# A nanobody against SixA, round by round

## The starting interface

We start with a 124-residue nanobody set against the phosphohistidine phosphatase SixA, from an unclassified Planctomycetota bacterium. Plausible as they may look, all the structures and binding effects here are computed, and none is measured.

Here is the target: MKVYLVRHGDAVSSGVDPQRPLSEQGRADIRKIASFIKPLEISVEHIWHSGKARAAQTAEIIAGAVDVERNCSARDGLGPNDDATSIADELDAYDTDLMIVGHLPFLWNLTSLLVASKETADVVAFDAGAIACLNHRDHGPWQINWMITPELLS

And here is the starting nanobody: QVQLQESGGGLVQAGGSLRLSCAASGRDSDVVIEGWFRQAPGKEREFVATVNVSSGSTVYADFVKGRFTLSRDNAKNMVYLQMNSLKPEDTAVYYCGALGPVKHGPFPILKAYWGQGTQVTVSS

This is the structural model for those sequences.
């Protein structure tokens, strides 16, 4: 099974808007990523996001570029500073493909738990709008299949 | 490194046809996606027609399905786009593009590789 870990696009500062929605650049970056992943024919059961505006807006744009079997929805436990252990344990037992739109350091910690017990985030650079595809084979360790960032698609 | 070169662009009247060609060279055996993209003035680059190299599946953008046909000559490493029933809205720079890994890294970081682009202009 595969999980796609997405860092939300660039967001305005809280001084500009307390809810921190995507900036115009953030929306452009996510639309660019979406246009490149659409040909990959990605299919997921769910898109989960943190419920924060920047994550929800990122998830909404990407949902137009992938096949979502069930829904795109907010989940508790995906906030920037939430403990990733519970989600990592759930993913280890999950049997269908998923996408998670989240934040740093949470995605850093989640990736480290899945790929290696305590590996540092130096292995994965999550720029704003980046997508990492992780593969879980039959009770084995997770592996990074690929990663895309908006900068590398220019 | 993948190198891509387009040809076949030009000026055509609405309802006309063009055939775009893309020659690929270099280390393109690692390519995941290859095909055609376009960019109109003031818009973002968008995919038009691509092939998933591992599955062999061809995917078309919704706006071009039925009018455009992507084909490959595997022996010559060529990708073609037959464009029929052209509309003024199809006016754009058309790019041959490929999505493939960067050369040296601990895991596959995917990068877009582009040709120079070829202008397609459809007059009414």
């Amino acid at each position: 099974m595969k999980v796609y870990l997405v860092r939300h696009g660039d967001a305005v500062s809280s001084g500009v808007d307390p809810q921190r929605p995507l900036s115009e650049q953030g929306r452009a970056d996510i639309r660019k990523i979406a246009s490149f992943i659409k040909p990959l024919e990605i299919s997921v059961e769910h898109i989960w996001h943190s419920g924060k505006a920047r994550a929800a807006q990122t998830a909404e744009i990407i949902a137009g570029a992938v096949d979502v079997e069930r829904n795109c929805s907010a989940r508790d436990g995906l906030g920037p500073n939430d403990d990733a252990t519970s989600i990592a344990d759930e993913l280890d037992a999950y049997d269908t493909d998923l996408m998670i739109v989240g934040h740093l350091p949470f995605l850093w910690n989640l990736t480290s738990l899945l790929v290696a017990s305590k590996e540092t985030a130096d292995v994965v650079a999550f720029d704003a709008g980046a997508i990492a595809c992780l593969n879980h084979r039959d009770h084995g360790p997770w592996q990074i299949n690929w990663m895309i960032t908006p900068e590398l698609l220019s | 490194q993948v190198q891509l070169q387009e040809s076949g662009g030009g000026l055509v009247q609405a309802g006309g046809s063009l055939r775009l060609s893309c020659a690929a060279s270099g280390r393109d055996s690692d390519v995941v996606i290859e095909g055609w993209f376009r960019q109109a003035p003031g818009k973002e680059r968008e995919f038009v027609a691509t092939v998933n190299v591992s599955s062999g599946s061809t995917v078309y953008a919704d706006f071009v399905k039925g009018r455009f046909t992507l084909s490959r000559d595997n022996a010559k490493n060529m990708v073609y786009l037959q464009m029929n029933s052209l509309k003024p809205e199809d006016t754009a720079v058309y790019y041959c593009g490929a999505l493939g890994p960067v050369k040296h890294g601990p895991f596959p970081i995917l990068k877009a590789y582009w040709g120079q682009g070829t202008q397609v202009t459809v007059s009414s």

Numbering runs sequentially along each chain, with no antibody scheme.

The nanobody lays CDR3 along a target strand. Its P108 and L110 form backbone hydrogen bonds with the target's M147, while F107, P108, L110 and L99 cover target residues V123 and I144 through I148. Further along, the binder's A112 hydrogen-bonds to the backbone of target L152 and rests against F36 and L153.

Framework residues F37 and W114 also meet the target's F36. Nearby, the binder's I33, F47 and T50 gather around target P39, and its V59 reaches E41.

In each round, a script makes a few changes to the parent sequence, meaning the best design so far. Changes always name binder residues.

## CDR3 and the target strand

Round 1 is F107Q+L110I+A112W, and its predicted engagement of the target falls far below the parent's. Before, F107 and L110 cover the target's strand and A112 sits against its F36. Afterwards, there is no reliable placement to inspect. Losing an aromatic ring, branching next to the backbone and adding bulk could each contribute.

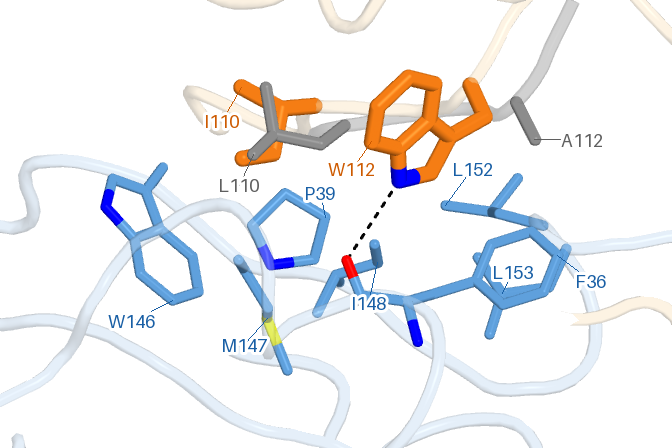
A112W and L110I near target F36, M147 and L153, with old side chains gray, new ones orange and target residues blue. Here and below, any dashes link polar atoms that lie close in one sampled model; the description keeps to bonds found in a majority of the models.

Round 2, V59I+L99S+F107L, is expected to bind much more weakly than the parent sequence. Again the complex is too uncertain to read. Serine is a small, polar substitute for the leucine that meets target I148, so I suspect L99S, though nothing isolates it.

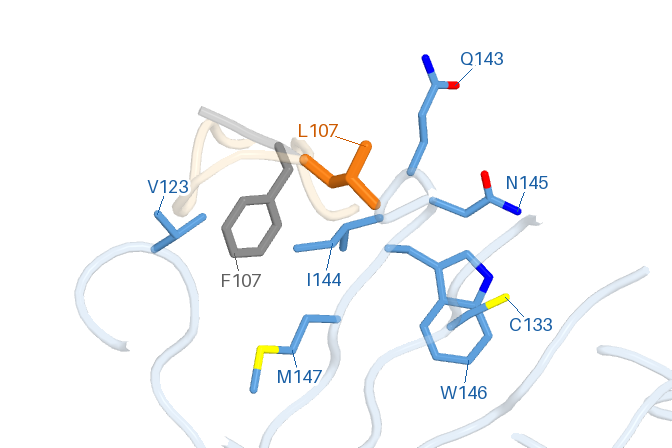
F107L, overlaid on the parent's pose, near target V123, I144 and M147.

In round 3, N52W+L99I+L110F has a strongly detrimental predicted effect. The binder's N52 only skims target P39 through E41, and tryptophan may need more room than that spot offers. The other changes reshape the cover over target I148. Without a trustworthy structure, we cannot separate them.

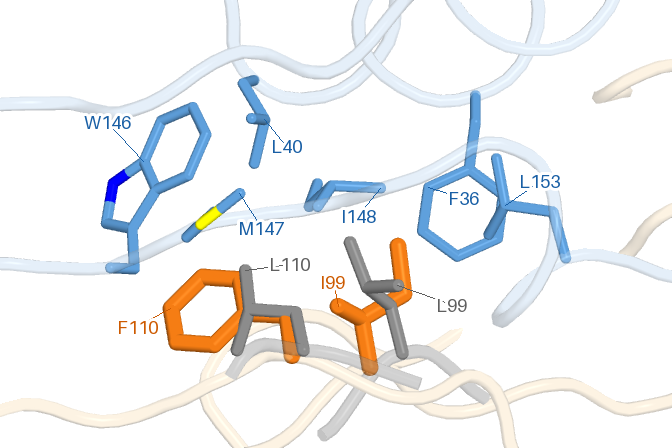
L110F and L99I near target F36, W146 and I148.

For round 4, S57I+F107N+P108T, computed binding strength is far lower than the parent's. I57 makes firmer contact with target E41, and I109 settles against target L152. But N107 only brushes the hydrophobic patch that phenylalanine covers, and T108 loses target N145 while keeping its backbone bond to M147. Polar side chains may suit this stretch poorly.

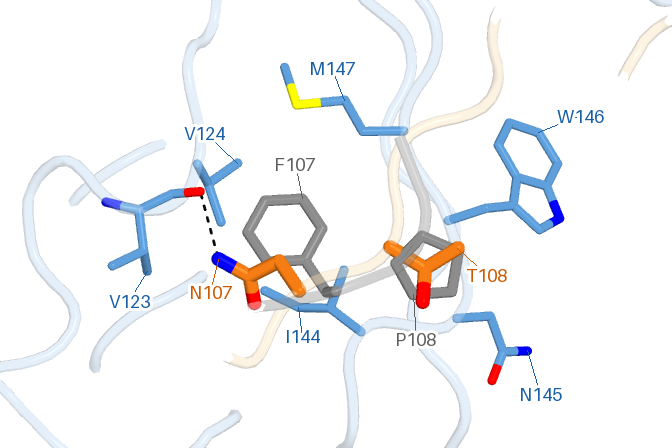
P108T and F107N near target V123, I144, N145 and W146.

Round 5 brings I33L+S57H+L110I, and predicted engagement drops sharply. The parent's I33 rests on target P39 and L40, and its L110 on W146 and I148; the variant has no dependable binding geometry. L110I now features in two poor rounds, which suggests that shape matters as well as hydrophobicity, though other changes accompany it both times.

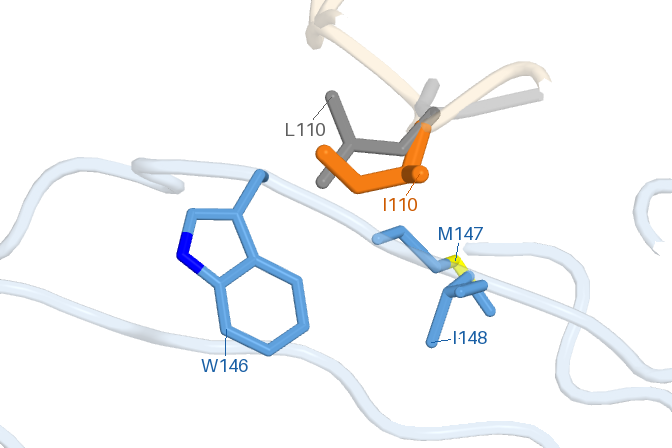
L110I beside target W146, M147 and I148.

## Around the target's F36 and L152

Round 6, I109T+K111T+A112I, is predicted to bind far more weakly than the parent sequence. T109 gains contact with target M147, and T111 hydrogen-bonds to the backbone of target L152. However, I112 loses alanine's backbone bond to that same residue, while still touching F36 and L153. The larger side chain may push the backbones apart.

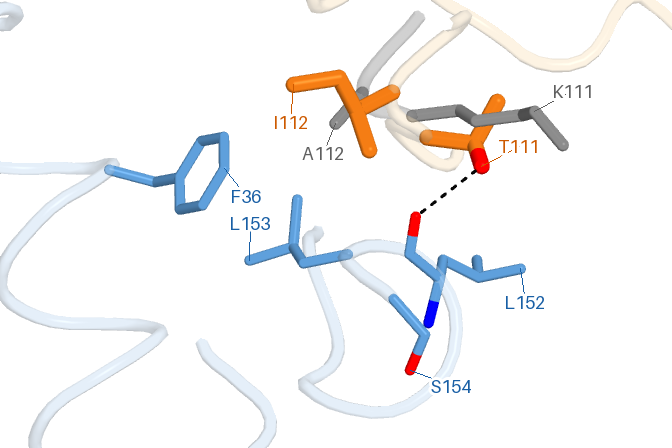
A112I and K111T near target F36, L152 and L153.

The modelled effect of round 7, T50W+S55R+A112W, is heavily unfavorable. Large residues replace small ones facing target P39, E41 and F36, respectively. Arginine might in principle pair with E41, but no credible complex emerges, and crowding is a reasonable guess. Our parent is still the starting design.

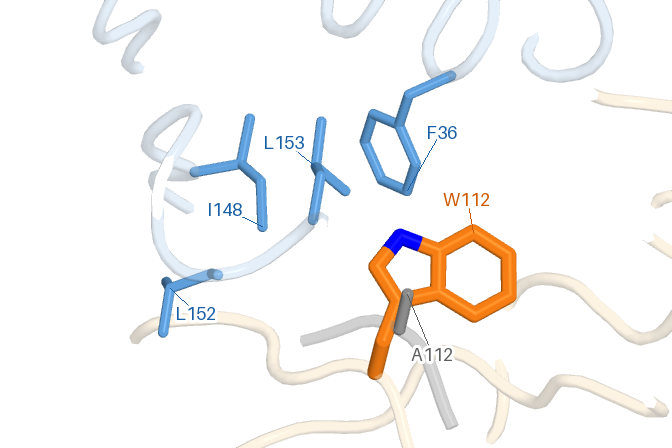
A112W near target F36, I148, L152 and L153.

## Along the strand and out to E41

For round 8, V32I+V59I+L110M, predicted binding is lower than the parent's, though the drop is less severe. I32 grazes target L40 just as valine does. I59 adds target P39, M110 adds target M147 while keeping its backbone bond, and W114 gains a hydrogen bond to the backbone of target L153. These added contacts do not explain the decline.

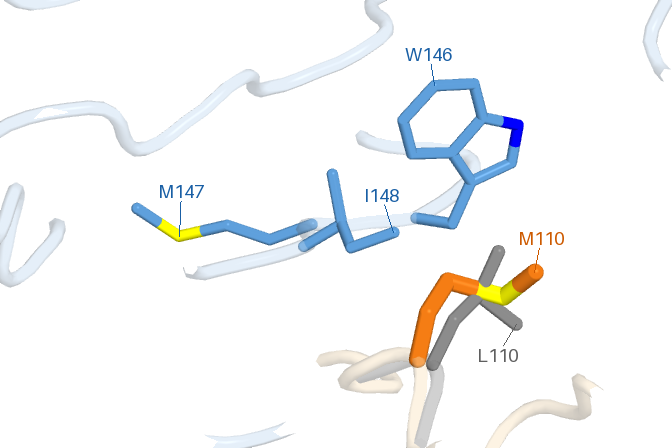
L110M beside target W146, M147 and I148.

Round 9 is S57V+F107L+I109Q, and predicted engagement improves, making this the new parent sequence. V57 rests against target E41, which serine hardly reaches, and Q109 lies against target L152. Yet L107 only brushes target V123, V124 and I144.

Notice that round 4 shows much the same contacts at 57 and 107, so those alone cannot explain the gain. Keeping P108 may matter. We also learn that F107L, seen in round 2, can be tolerated.

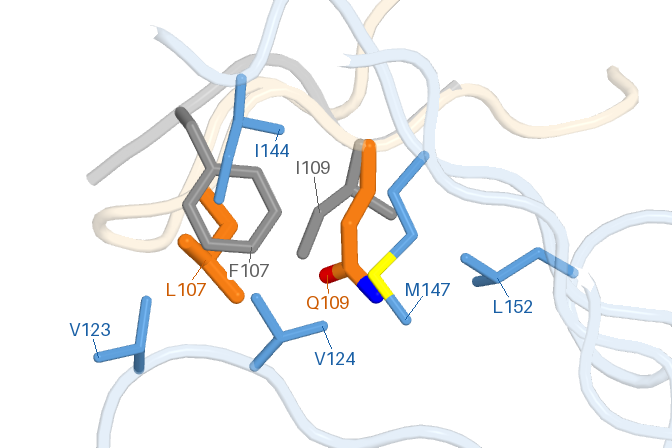
F107L and I109Q near target V123, V124, I144, M147 and L152.

Round 10, H104L+Q109V+L110F, is expected to bind more strongly than that parent, and we carry it forward. V109 touches both M147 and L152 on the target. F110 spans target W146 and I148, where the current parent's leucine holds only W146, and it keeps the backbone bond to M147. L104 grazes target L152, and L107 settles onto target I144.

Fuller hydrophobic coverage of the strand is a likely reason. L110F also appears in round 3, so a poor combination need not condemn each of its members.

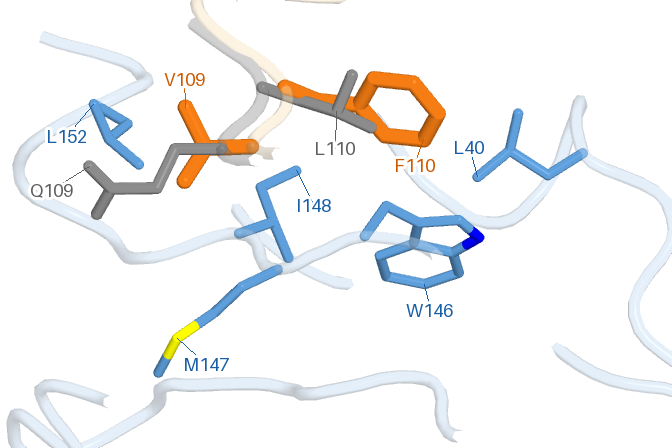
L110F and Q109V near target W146, M147, I148 and L152.

## The rim of the interface

In round 11, D28T+S55T+P101F has a roughly neutral predicted effect, so the parent stays. T55 gives up the hydrogen bond that the parent's S55 makes to target E41, while F101 finds a new contact with target W146. Position 28 makes no lasting contact either way. The loss and gain may cancel, or both may be minor.

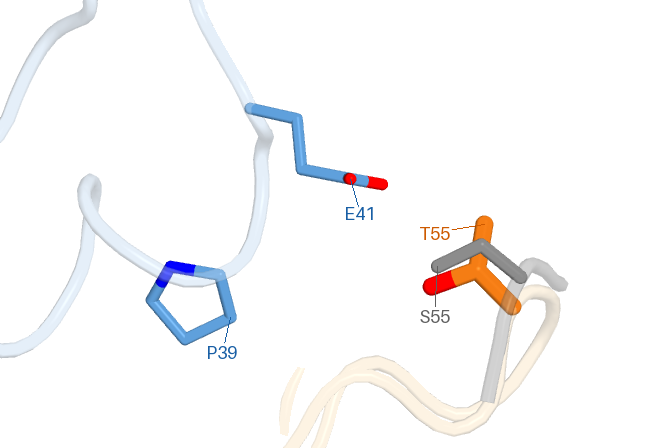
S55T near target P39 and E41.

For round 12, E34M+S55T+G100A, computed binding strength is higher, and this becomes the parent sequence. T55 again loses the bond to target E41, and neither 34 nor 100 holds any steady contact before or after. The contacts offer no explanation. Removing a charge or stiffening CDR3 could help indirectly, but that is speculation.

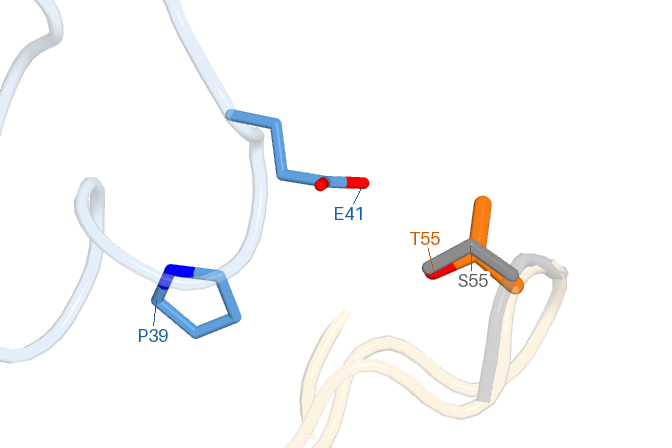
S55T beside target E41, with P39 nearby.

Round 13, I33S+S54N+K103R, leaves predicted engagement about where it is, and we keep the parent. S33 retains target P39 but loses L40, and positions 54 and 103 stay out of contact. The binder's CDR2 adjusts: T50 takes over from N52 against P39, while N52 and T55 hydrogen-bond to target E41. Those polar contacts may offset the lost hydrophobic one.

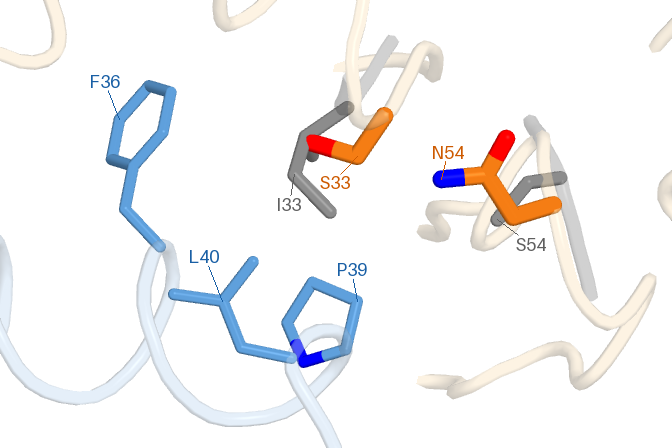
I33S and S54N, shown with target F36, P39 and L40.

## The contacts at P39, I148 and V123

Round 14, N52A+T55G+F110N, is expected to bind much more weakly than the parent sequence. In the parent, N52 hydrogen-bonds to the backbone of target P39, which an alanine side chain cannot do. Asparagine at 110 is also a poor chemical match for target W146 and I148. Either could matter, but the variant cannot be placed with any certainty.

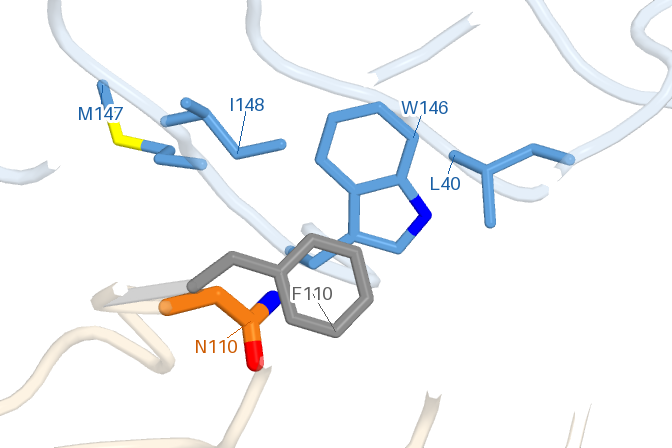
F110N near target L40, W146, M147 and I148.

The predicted effect of round 15, L99A+F110V+A112G, is severely detrimental. Every side chain shrinks. A99 loses target I148, V110 loses W146, and G112 loses its hold on F36 and L153. Elsewhere, the binder's I33 lets go of target L40, and its P106 of V123. The backbone bonds at 110 and 112 survive, so they appear insufficient without hydrophobic packing around them.

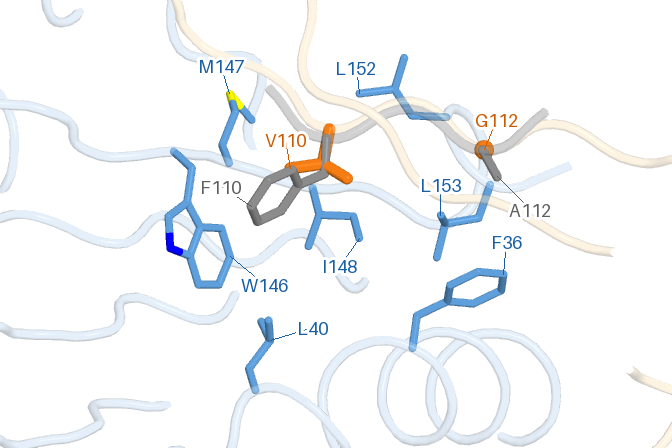
F110V and A112G near target F36, W146, I148 and L153.

For round 16, T50Y+N52L+P106Y, modelled binding is far below the parent's, with no clear docking position. Tyrosines replace T50, which skims target S35 and P39, and P106, which rests on target V123. Leucine cannot supply N52's hydrogen bond. As with tryptophan in round 7, a large ring at 50 may crowd the target's helix.

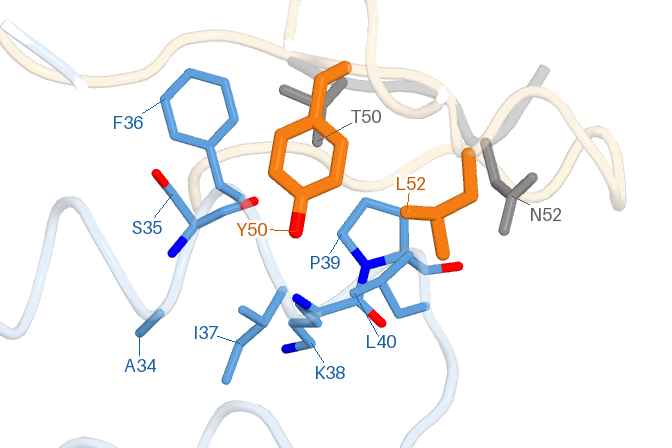
T50Y and N52L, overlaid on the parent's pose, near target S35, K38, P39 and L40.

Round 17 is D28T+P101F+P106G, and predicted engagement is comparable to the parent's, so we do not adopt it. G106 loses target V123, F101 only grazes target N145 and W146, and T28 remains out of contact. Proline's contact at 106 seems dispensable, at least in this company.

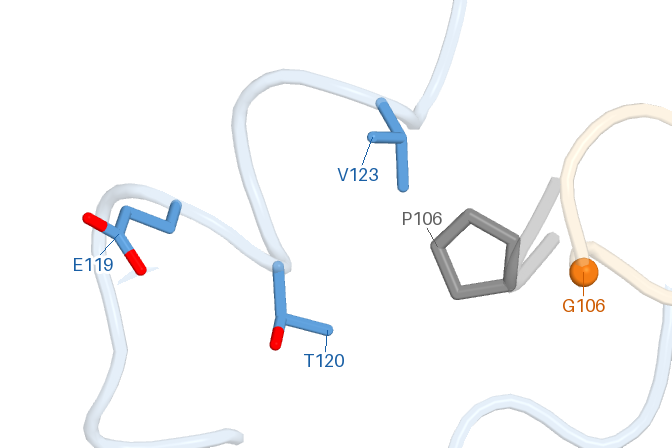
P106G near target E119, T120 and V123.

## The whole interface

The best design is the one from round 12. It is predicted to bind far better than the start, and its modelled interface is a confident one. It carries E34M+S55T+S57V+G100A+H104L+F107L+I109V+L110F, accumulated over rounds 9, 10 and 12.

Here is its sequence: QVQLQESGGGLVQAGGSLRLSCAASGRDSDVVIMGWFRQAPGKEREFVATVNVSTGVTVYADFVKGRFTLSRDNAKNMVYLQMNSLKPEDTAVYYCGALAPVKLGPLPVFKAYWGQGTQVTVSS

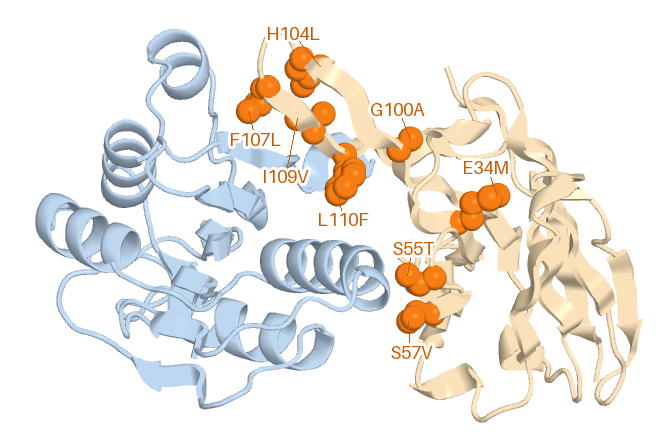
The final complex, with the target pale blue, the binder pale orange and side chains that differ from the start as orange spheres.

So what does this target want? Every round combines changes, so our conclusions about single positions are inferences.

The predictions favor a CDR3 whose backbone pairs with target M147, through binder positions 108 and 110, and with target L152, through 112. Around those bonds they favor hydrophobic side chains: leucine at 107, proline at 108, valine at 109, and phenylalanine at 110 to span target W146 and I148.

Around the target's F36, they favor keeping the binder's L99, F37 and W114, with alanine at 112. Toward target P39 and E41, they favor a small residue at 50, a hydrogen-bonding asparagine at 52, and valines at 57 and 59. Binder positions 28, 33, 54, 101 and 103 look more forgiving.

What should we avoid? Predicted binding falls sharply in every combination that replaces L99, N52 or A112, puts a large aromatic at 50, makes 107 polar, or places isoleucine, valine or asparagine at 110. The models favor keeping the backbones close and covering the target's hydrophobic strand with side chains that fit it.